User: The target is bacterial small ribosomal subunit protein uS15, a protein that binds ribosomal RNA; the chain used here may be only one domain of it. The binder is a nanobody. These are the two starting sequences.
Target: MKRDQKKKIISSHGRHTKDTGSPEVQIAILSNRIESLSAHMKDHPKDEHSKRGLLGIVSKRRKLLNYMRTKKKEAYEVLINKLGIRK
Starting binder: QVQLVESGGGLVQAGGSLRLSCAASGRTSSILAMGWFRQAPGKEREIVGAIVLKYDYLYYADSVRGRVTISRDYAQNTVYLQMNSLKPEDTAVYYCAAWAPNPGDSAYSGGIIKYWGQGTQVTVSS

The predicted pose of the binder on its target:
């Protein structure tokens, strides 16, 4: 394989949107992490590092959900029902 | 340190069915989701669907909804894409993909697609 400008261009081309898949997949991954970390926090309430992580993940999921609500409202409604997320 | 190997591609007549497999090996404990992308000639690579691990949330792109099913074999770290009612426009190279945490990103992301398979050709003839 040529290891020159073509490699760099290909790498740069796919970096943003293709690197994360879809917002639905991202929200589902974040929801799994929120559930796991919330369960951890019940058993380890003094773990401030995990608490900061949980708050950050919740904030990121909220941003993605807001994006979906404005841009893909029908998909948003399906997604929140599947994941049990309140509006 | 994760390898993805696709199999099951080939030539099939329109209306037919095909099942693709993707076996993951290596340090698979970091994988957050696995899924399928496809790239038709002259088109951008697009997501087909994904399974988000642990609670097995399934996502399917609108273009294939109702015609594909993703499932997995936990014991063999394998994800399958069952495709039915195939059409000539489904002709593409199909890639397995795996989401994993990106060390450069915060723990606040749902990860990036860190691993890709080599691809398997699916050709649907009329």
Where does the binder sit, and how solid is this information?

Reply: Structures and outcomes alike are computed here; nothing has been measured. Numbering simply runs along each chain. In the starting model, the nanobody covers a mostly helical face of the target. Its greasy centre is target Val25, Ala28 and Ile29, met by binder Leu32, Ala33, Val52 and Trp99. Around it lie polar and charged target residues: Lys18 pairs with binder Glu44, Asn32 and Glu35 lie against binder Tyr55, and Lys82 sits beside binder Tyr57, along with target Leu79 and Leu83.

User: The first trial is I113R, in CDR3. Binder Ile113 rests against target Asp19 and shares a backbone-to-backbone hydrogen bond with it. Weaker or stronger: the binder with I113R?

Reply: Stronger, by prediction, so I113R becomes the current lead. Arg113 itself has no steady target contact, and the old bonding to Asp19 goes. The whole pose shifts: binder Lys54 trades a hydrogen bond with target Ser36 for a salt bridge to Glu35, while binder Ala50 now meets Val25 and Leu32 meets Arg33. The new salt bridge may help, but the contacts don't show how the arginine brings this about.

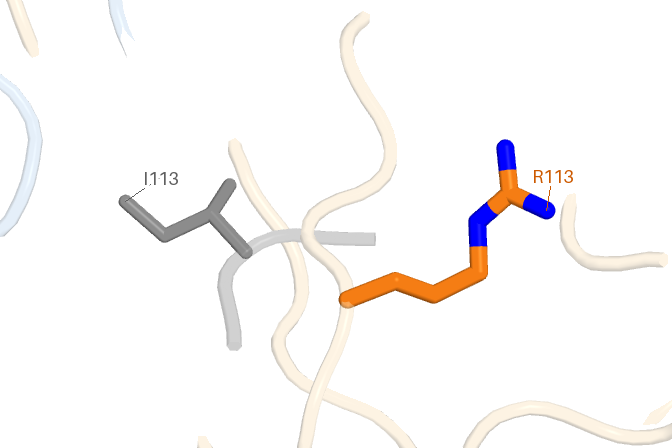
I113R in close-up, old side chain gray and new one orange, with the old binder laid onto the new pose and no target residue (blue) close enough to be drawn. In every panel, a dashed line is a polar contact in that particular model; a bond that most other predictions lack is treated as absent in the text.

User: Next is W99V, also in CDR3. In the current lead, Trp99 lies against target Val25 and Ile29. Does the W99V variant lose affinity for the target?

Reply: Yes, a plain loss of affinity is predicted, and the lead stays as it is. Val99 still reaches Ile29 but no longer Val25, and binder Val52 and Ile112 both lose their contact with Ile29. Valine is probably too small to fill the space the broad tryptophan ring covers.

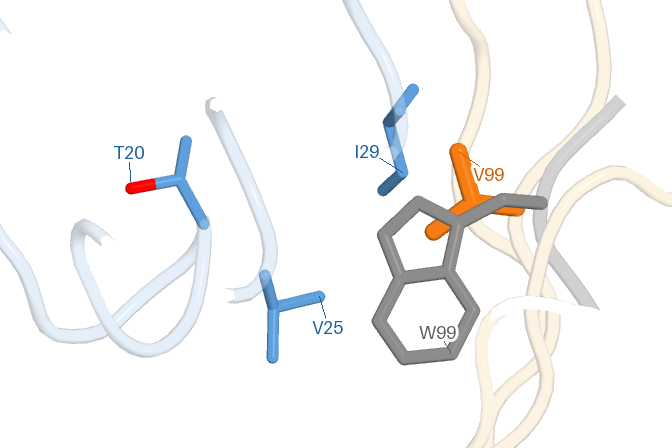
W99V in close-up, with target residues Thr20, Val25 and Ile29.

User: Then S109A. Ser109 is in CDR3, with only marginal contact to target Arg33, His49 and Gly53. Estimate whether S109A improves, impairs, or maintains binding.

Reply: It likely maintains binding; the model puts it level with the current lead, which is kept. Ala109 settles against His49. The serine's hydroxyl had no hydrogen bond to the target, which may be why losing it matters so little.

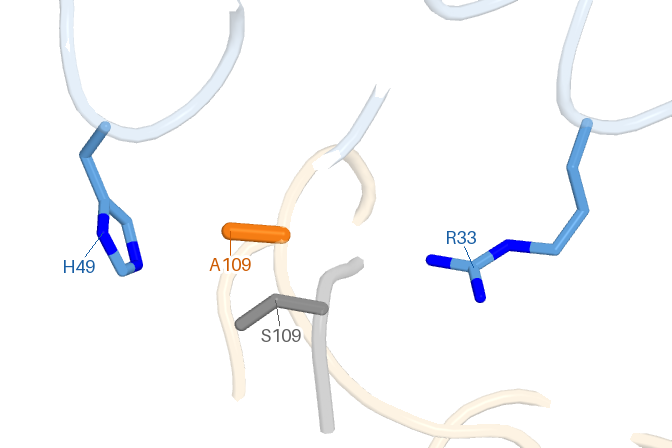
S109A in close-up, the old binder laid onto the new pose, with target residues Arg33 and His49.

User: Now CDR2, with A50Y. Ala50 is a small residue touching target Val25. Is the A50Y variant going to bind the target worse?

Reply: Yes, far worse, according to the prediction, and the lead is unchanged. The model can't place this variant reliably against the target, so there are no new contacts to interpret. The likeliest reason is bulk: a large tyrosine ring replaces a single methyl group in the middle of the interface.

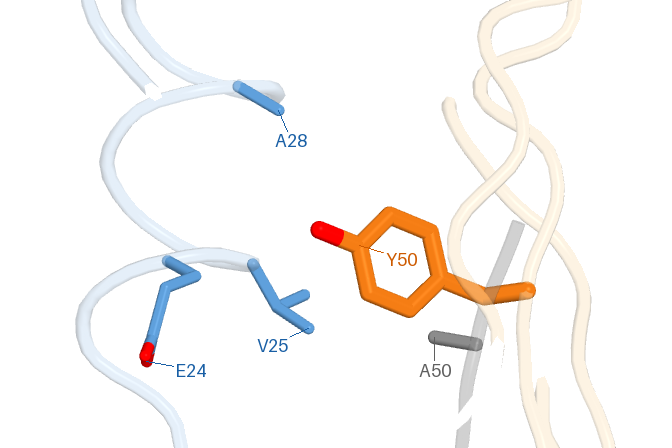
A50Y in close-up, with target residues Glu24, Val25 and Ala28.

User: Staying in CDR2, V52Y. Val52 fits against target Ala28 and Ile29. Does V52Y cost us anything in binding to the target?

Reply: Yes, much of the binding is predicted to be lost, so the lead stands. Again the model gives no dependable placement. Tyrosine is much larger than valine and carries a polar hydroxyl, and its size alone may be too much for this greasy spot.

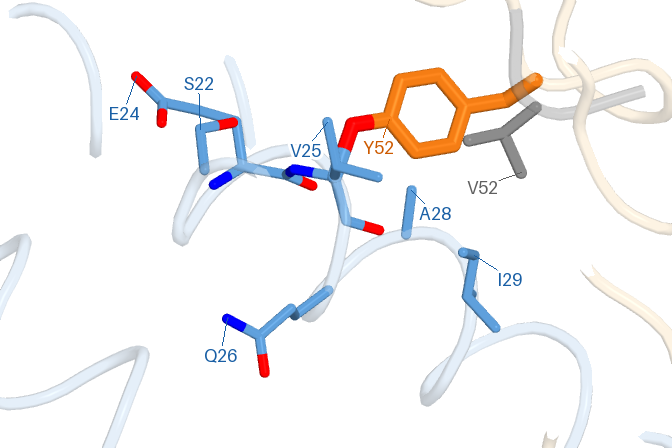
V52Y in close-up, with target residues Ser22, Glu24, Val25, Gln26, Ala28 and Ile29.

User: Back to CDR3 with Y108L. In the current lead, Tyr108 leans on target Leu37 and His40. Weaker or stronger: the binder with Y108L?

Reply: Stronger, the model predicts, and Y108L joins I113R in the current lead. Leu108 keeps Leu37 and His40, adds Ser36, and its backbone hydrogen-bonds to Arg33. The pose shifts too: Gly110 gains a backbone hydrogen bond to Arg33, while Ile112 leaves Ile29. A compact, greasy leucine probably suits Leu37 better than tyrosine does, though the shift may share the credit.

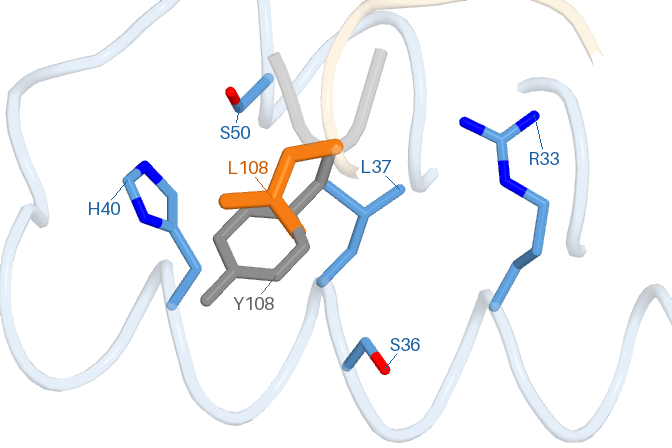
Y108L in close-up, with target residues Arg33, Ser36, Leu37, His40 and Ser50.

User: What about A33G in CDR1? Ala33 sets its methyl group against target Ile29. Does the A33G variant lose affinity for the target?

Reply: Yes, some affinity is lost in the prediction, and the lead is retained. Gly33 has only a marginal contact with Ile29. Binder Ile112 moves onto Ile29, but Leu108 loses Ser36. Glycine has no side chain, so the likely cost is the greasy contact that the methyl supplied.

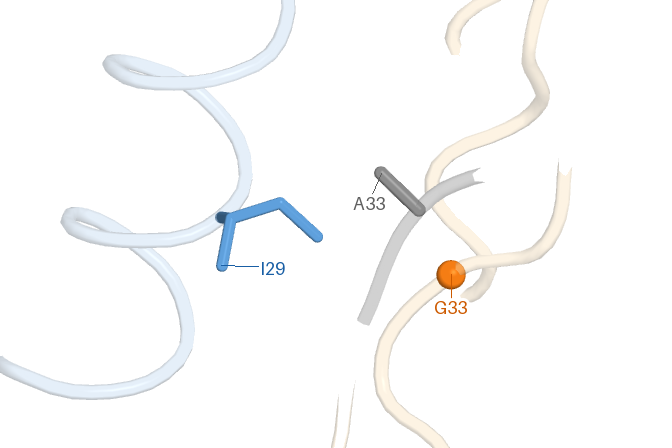
A33G in close-up, with target residue Ile29.

User: Its neighbour in CDR1 is next: L32I. Leu32 lies along target Arg33. Estimate whether L32I improves, impairs, or maintains binding.

Reply: It likely maintains binding, with no clear difference from the current lead, which stays. Ile32 turns to target Ile29 and Asn32 instead. Binder Tyr55 gains contact with Glu35, while Leu108 loses its backbone hydrogen bond to Arg33. The two side chains are equally large and equally greasy, which fits an even result.

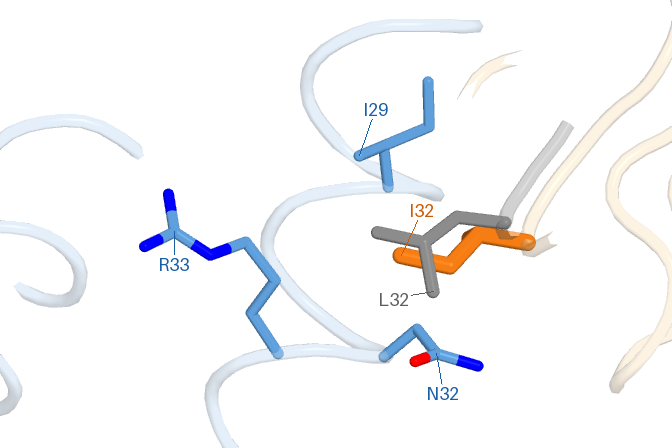
L32I in close-up, with target residues Ile29, Asn32 and Arg33.

User: D105G, then. Asp105 is in CDR3 but has no steady contact with the target. Is the D105G variant going to bind the target worse?

Reply: No, about equally well, as far as the model can tell, so the lead is unchanged. Gly105 has no steady contact either. The backbone hydrogen bonds from binder Ala107 and Leu108 to target Arg33 disappear, yet the prediction hardly moves. That suggests neither bond is decisive on its own.

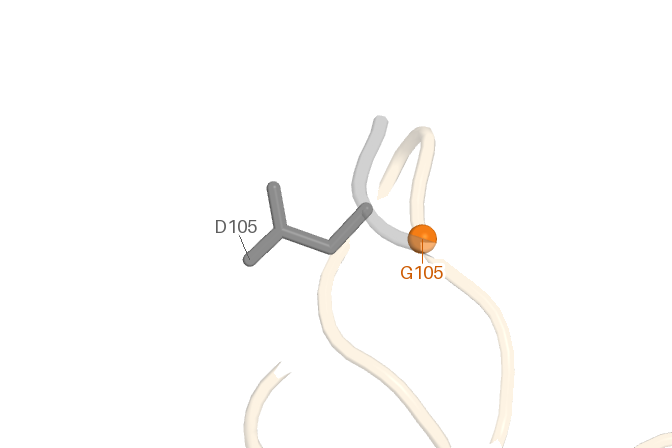
D105G in close-up, with no target residue close enough to be drawn.

User: Position 33 comes up again, this time as A33V. Ala33 touches target Ile29, as before. Does A33V cost us anything in binding to the target?

Reply: Yes, a large loss of binding is predicted, and the lead keeps its alanine. The model finds no placement it can trust. Valine is only slightly bigger and just as greasy, so the problem is probably room. With the glycine result, this suggests a close fit around alanine.

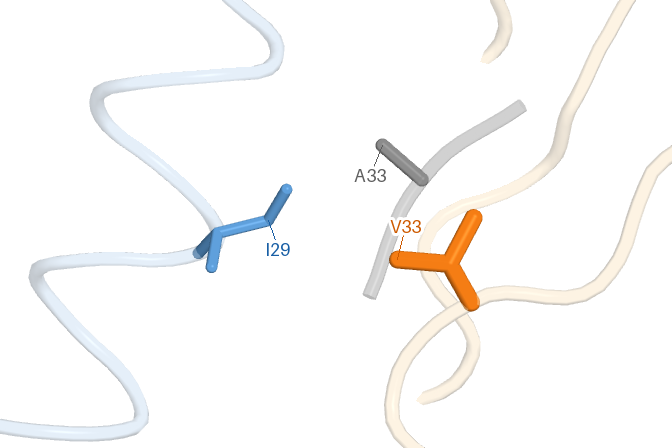
A33V in close-up, with target residue Ile29.

User: Next, D56N in CDR2. Asp56 is at the edge, only just within reach of target Lys82. Weaker or stronger: the binder with D56N?

Reply: Neither, by prediction; the current lead remains. Asn56 has the same marginal contact with Lys82. An aspartate near a lysine might be expected to help through opposite charge, but this one forms no salt bridge, so removing its charge probably gives up little.

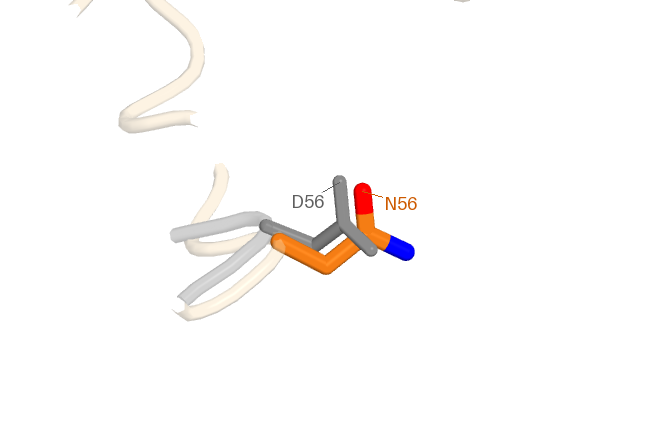
D56N in close-up, with no target residue close enough to be drawn.

User: Position 52 returns with a milder change, V52L. Val52 still sits on target Ala28 and Ile29. Does the V52L variant lose affinity for the target?

Reply: Yes, a loss is predicted, though a smaller one than with tyrosine, and the lead stays. Leu52 keeps both partners, and binder Tyr55 and Ile112 even gain contacts with Glu35 and Ile29. However, Ala50 comes away from Val25. The longer leucine may be crowding its surroundings.

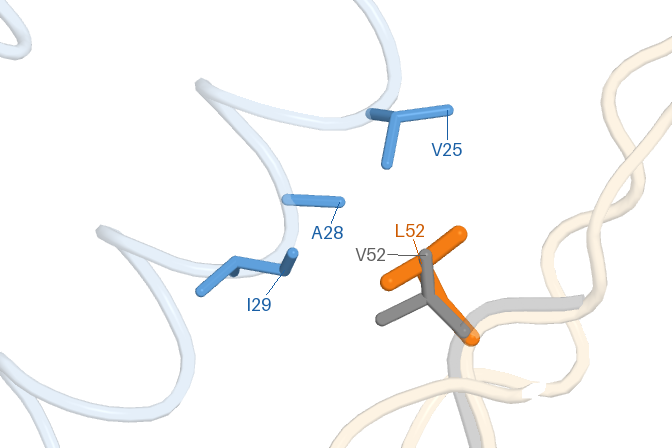
V52L in close-up, the old binder laid onto the new pose, with target residues Val25, Ala28 and Ile29.

User: Now a big change in CDR3, G110F. Gly110 meets the target only through its backbone, hydrogen-bonded to Arg33. Estimate whether G110F improves, impairs, or maintains binding.

Reply: It likely maintains binding, and the lead is kept. Phe110 spreads over target Leu37, His49, Ser50 and Gly53. In exchange, its own backbone bond to Arg33 goes, as do those of Ala107 and Leu108, and Leu108 leaves Ser36. Ser109, Pro101 and Ile112 pick up new contacts. The gains and losses may roughly cancel.

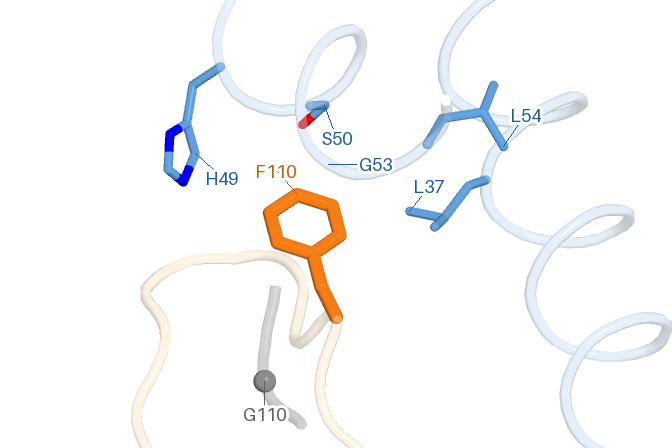
G110F in close-up, the old binder laid onto the new pose, with target residues Leu37, His49, Ser50, Gly53 and Leu54.

User: Y115H is next, late in CDR3. Tyr115 has no steady target contact. Is the Y115H variant going to bind the target worse?

Reply: No, about equally well in the model, so nothing is carried forward. His115 doesn't make steady contact either. With neither side chain at the interface, an even result is unsurprising.

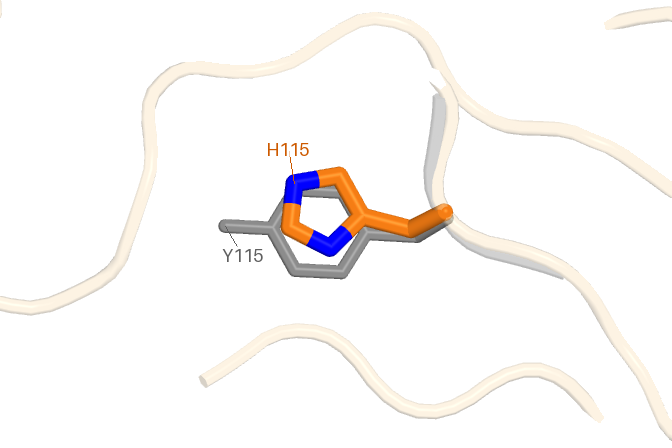
Y115H in close-up, the old binder laid onto the new pose, with no target residue close enough to be drawn.

User: And Y59H, in CDR2? Tyr59 touches target Ser22, Glu24 and Val25. Does Y59H cost us anything in binding to the target?

Reply: No cost is predicted; binding holds, and the lead stays. His59 keeps Glu24 and Val25 and gives up only Ser22. Histidine is smaller but still a flat aromatic ring, which may be enough here.

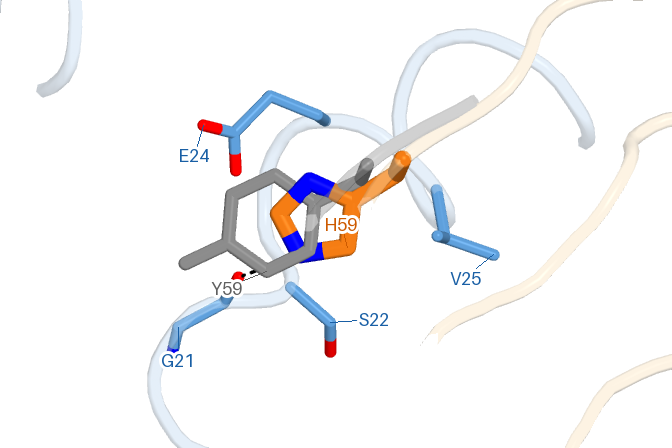
Y59H in close-up, with target residues Gly21, Ser22, Glu24 and Val25.

User: Position 99 again, now W99K. Trp99 covers target Val25 and Ile29. Weaker or stronger: the binder with W99K?

Reply: Weaker, the model predicts, so the lead keeps its tryptophan. Lys99 has only slight contact with Asp19 and Ile29, and Leu108 loses both its backbone bond to Arg33 and its contact with Ser36. A charged, flexible chain is probably a poor substitute for a broad ring on a greasy patch.

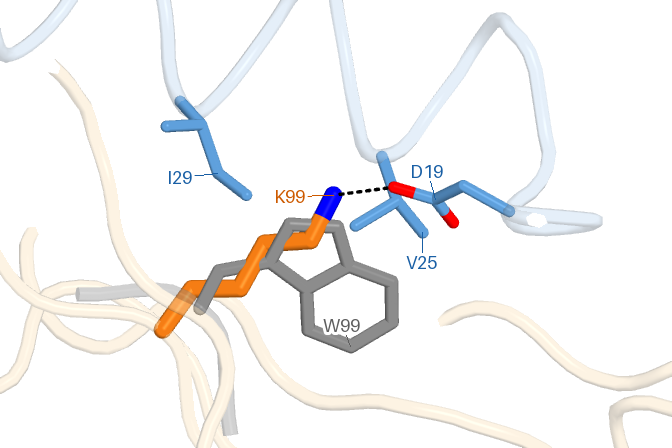
W99K in close-up, with target residues Asp19, Val25 and Ile29.

User: And G110R, where Gly110 again offers its backbone hydrogen bond to target Arg33. Does the G110R variant lose affinity for the target?

Reply: No, affinity is predicted to be preserved, without any gain, so the lead is unchanged. Arg110 keeps the backbone bond, and its side chain adds no steady contact. That probably explains why so large a change has so little effect.

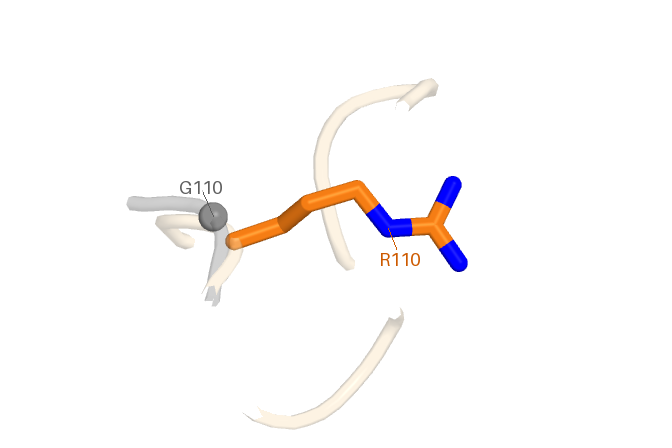
G110R in close-up, with no target residue close enough to be drawn.

User: That was the last trial. Which design is best overall?

Reply: The starting nanobody with I113R + Y108L, predicted to bind better than the start. The model is moderately confident in its interface.
Best design: QVQLVESGGGLVQAGGSLRLSCAASGRTSSILAMGWFRQAPGKEREIVGAIVLKYDYLYYADSVRGRVTISRDYAQNTVYLQMNSLKPEDTAVYYCAAWAPNPGDSALSGGIRKYWGQGTQVTVSS

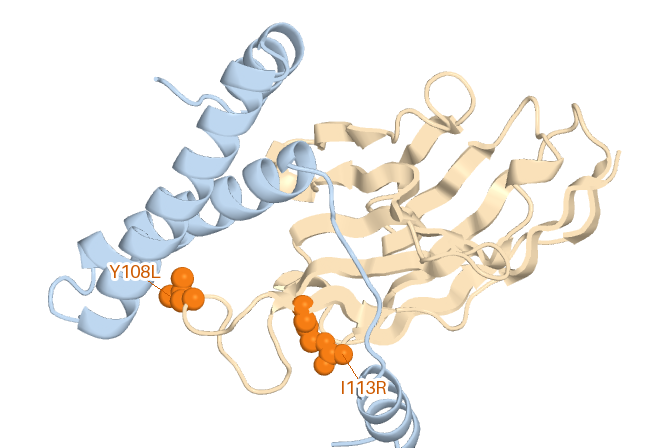
The whole complex, target pale blue and binder pale orange, with the side chains that differ from the start, Arg113 and Leu108, as orange spheres.

User: So what does this target want from a binder?

Reply: The predictions favor a snug, greasy centre over target Val25, Ala28 and Ile29. Binder position 99 needs a broad aromatic: tryptophan outranks both valine and lysine. Position 33 wants alanine, since glycine gives too little and valine apparently too much. Position 52 favors valine over leucine and, by far, over tyrosine. Position 50 should stay small, judging by tyrosine alone.

Beside that centre, position 108 favors leucine over tyrosine, next to target Leu37 and His40. Arginine at 113 is also favored, but both changes came with a shifted pose, so their direct contributions are uncertain.

Other positions look forgiving. Position 32 accepts leucine or isoleucine, 59 accepts tyrosine or histidine, and 110 takes glycine, phenylalanine or arginine. The single changes tried at 56, 105, 109 and 115 also make little difference.

At the rim, the model pairs binder Glu44 with target Lys18 and Lys54 with Glu35, and sets Tyr55 and Tyr57 against the helices. None of these four was varied, so they are sensible to keep but unproven. Above all, avoid adding bulk at 33, 50 or 52, or swapping the tryptophan at 99 for something small or charged.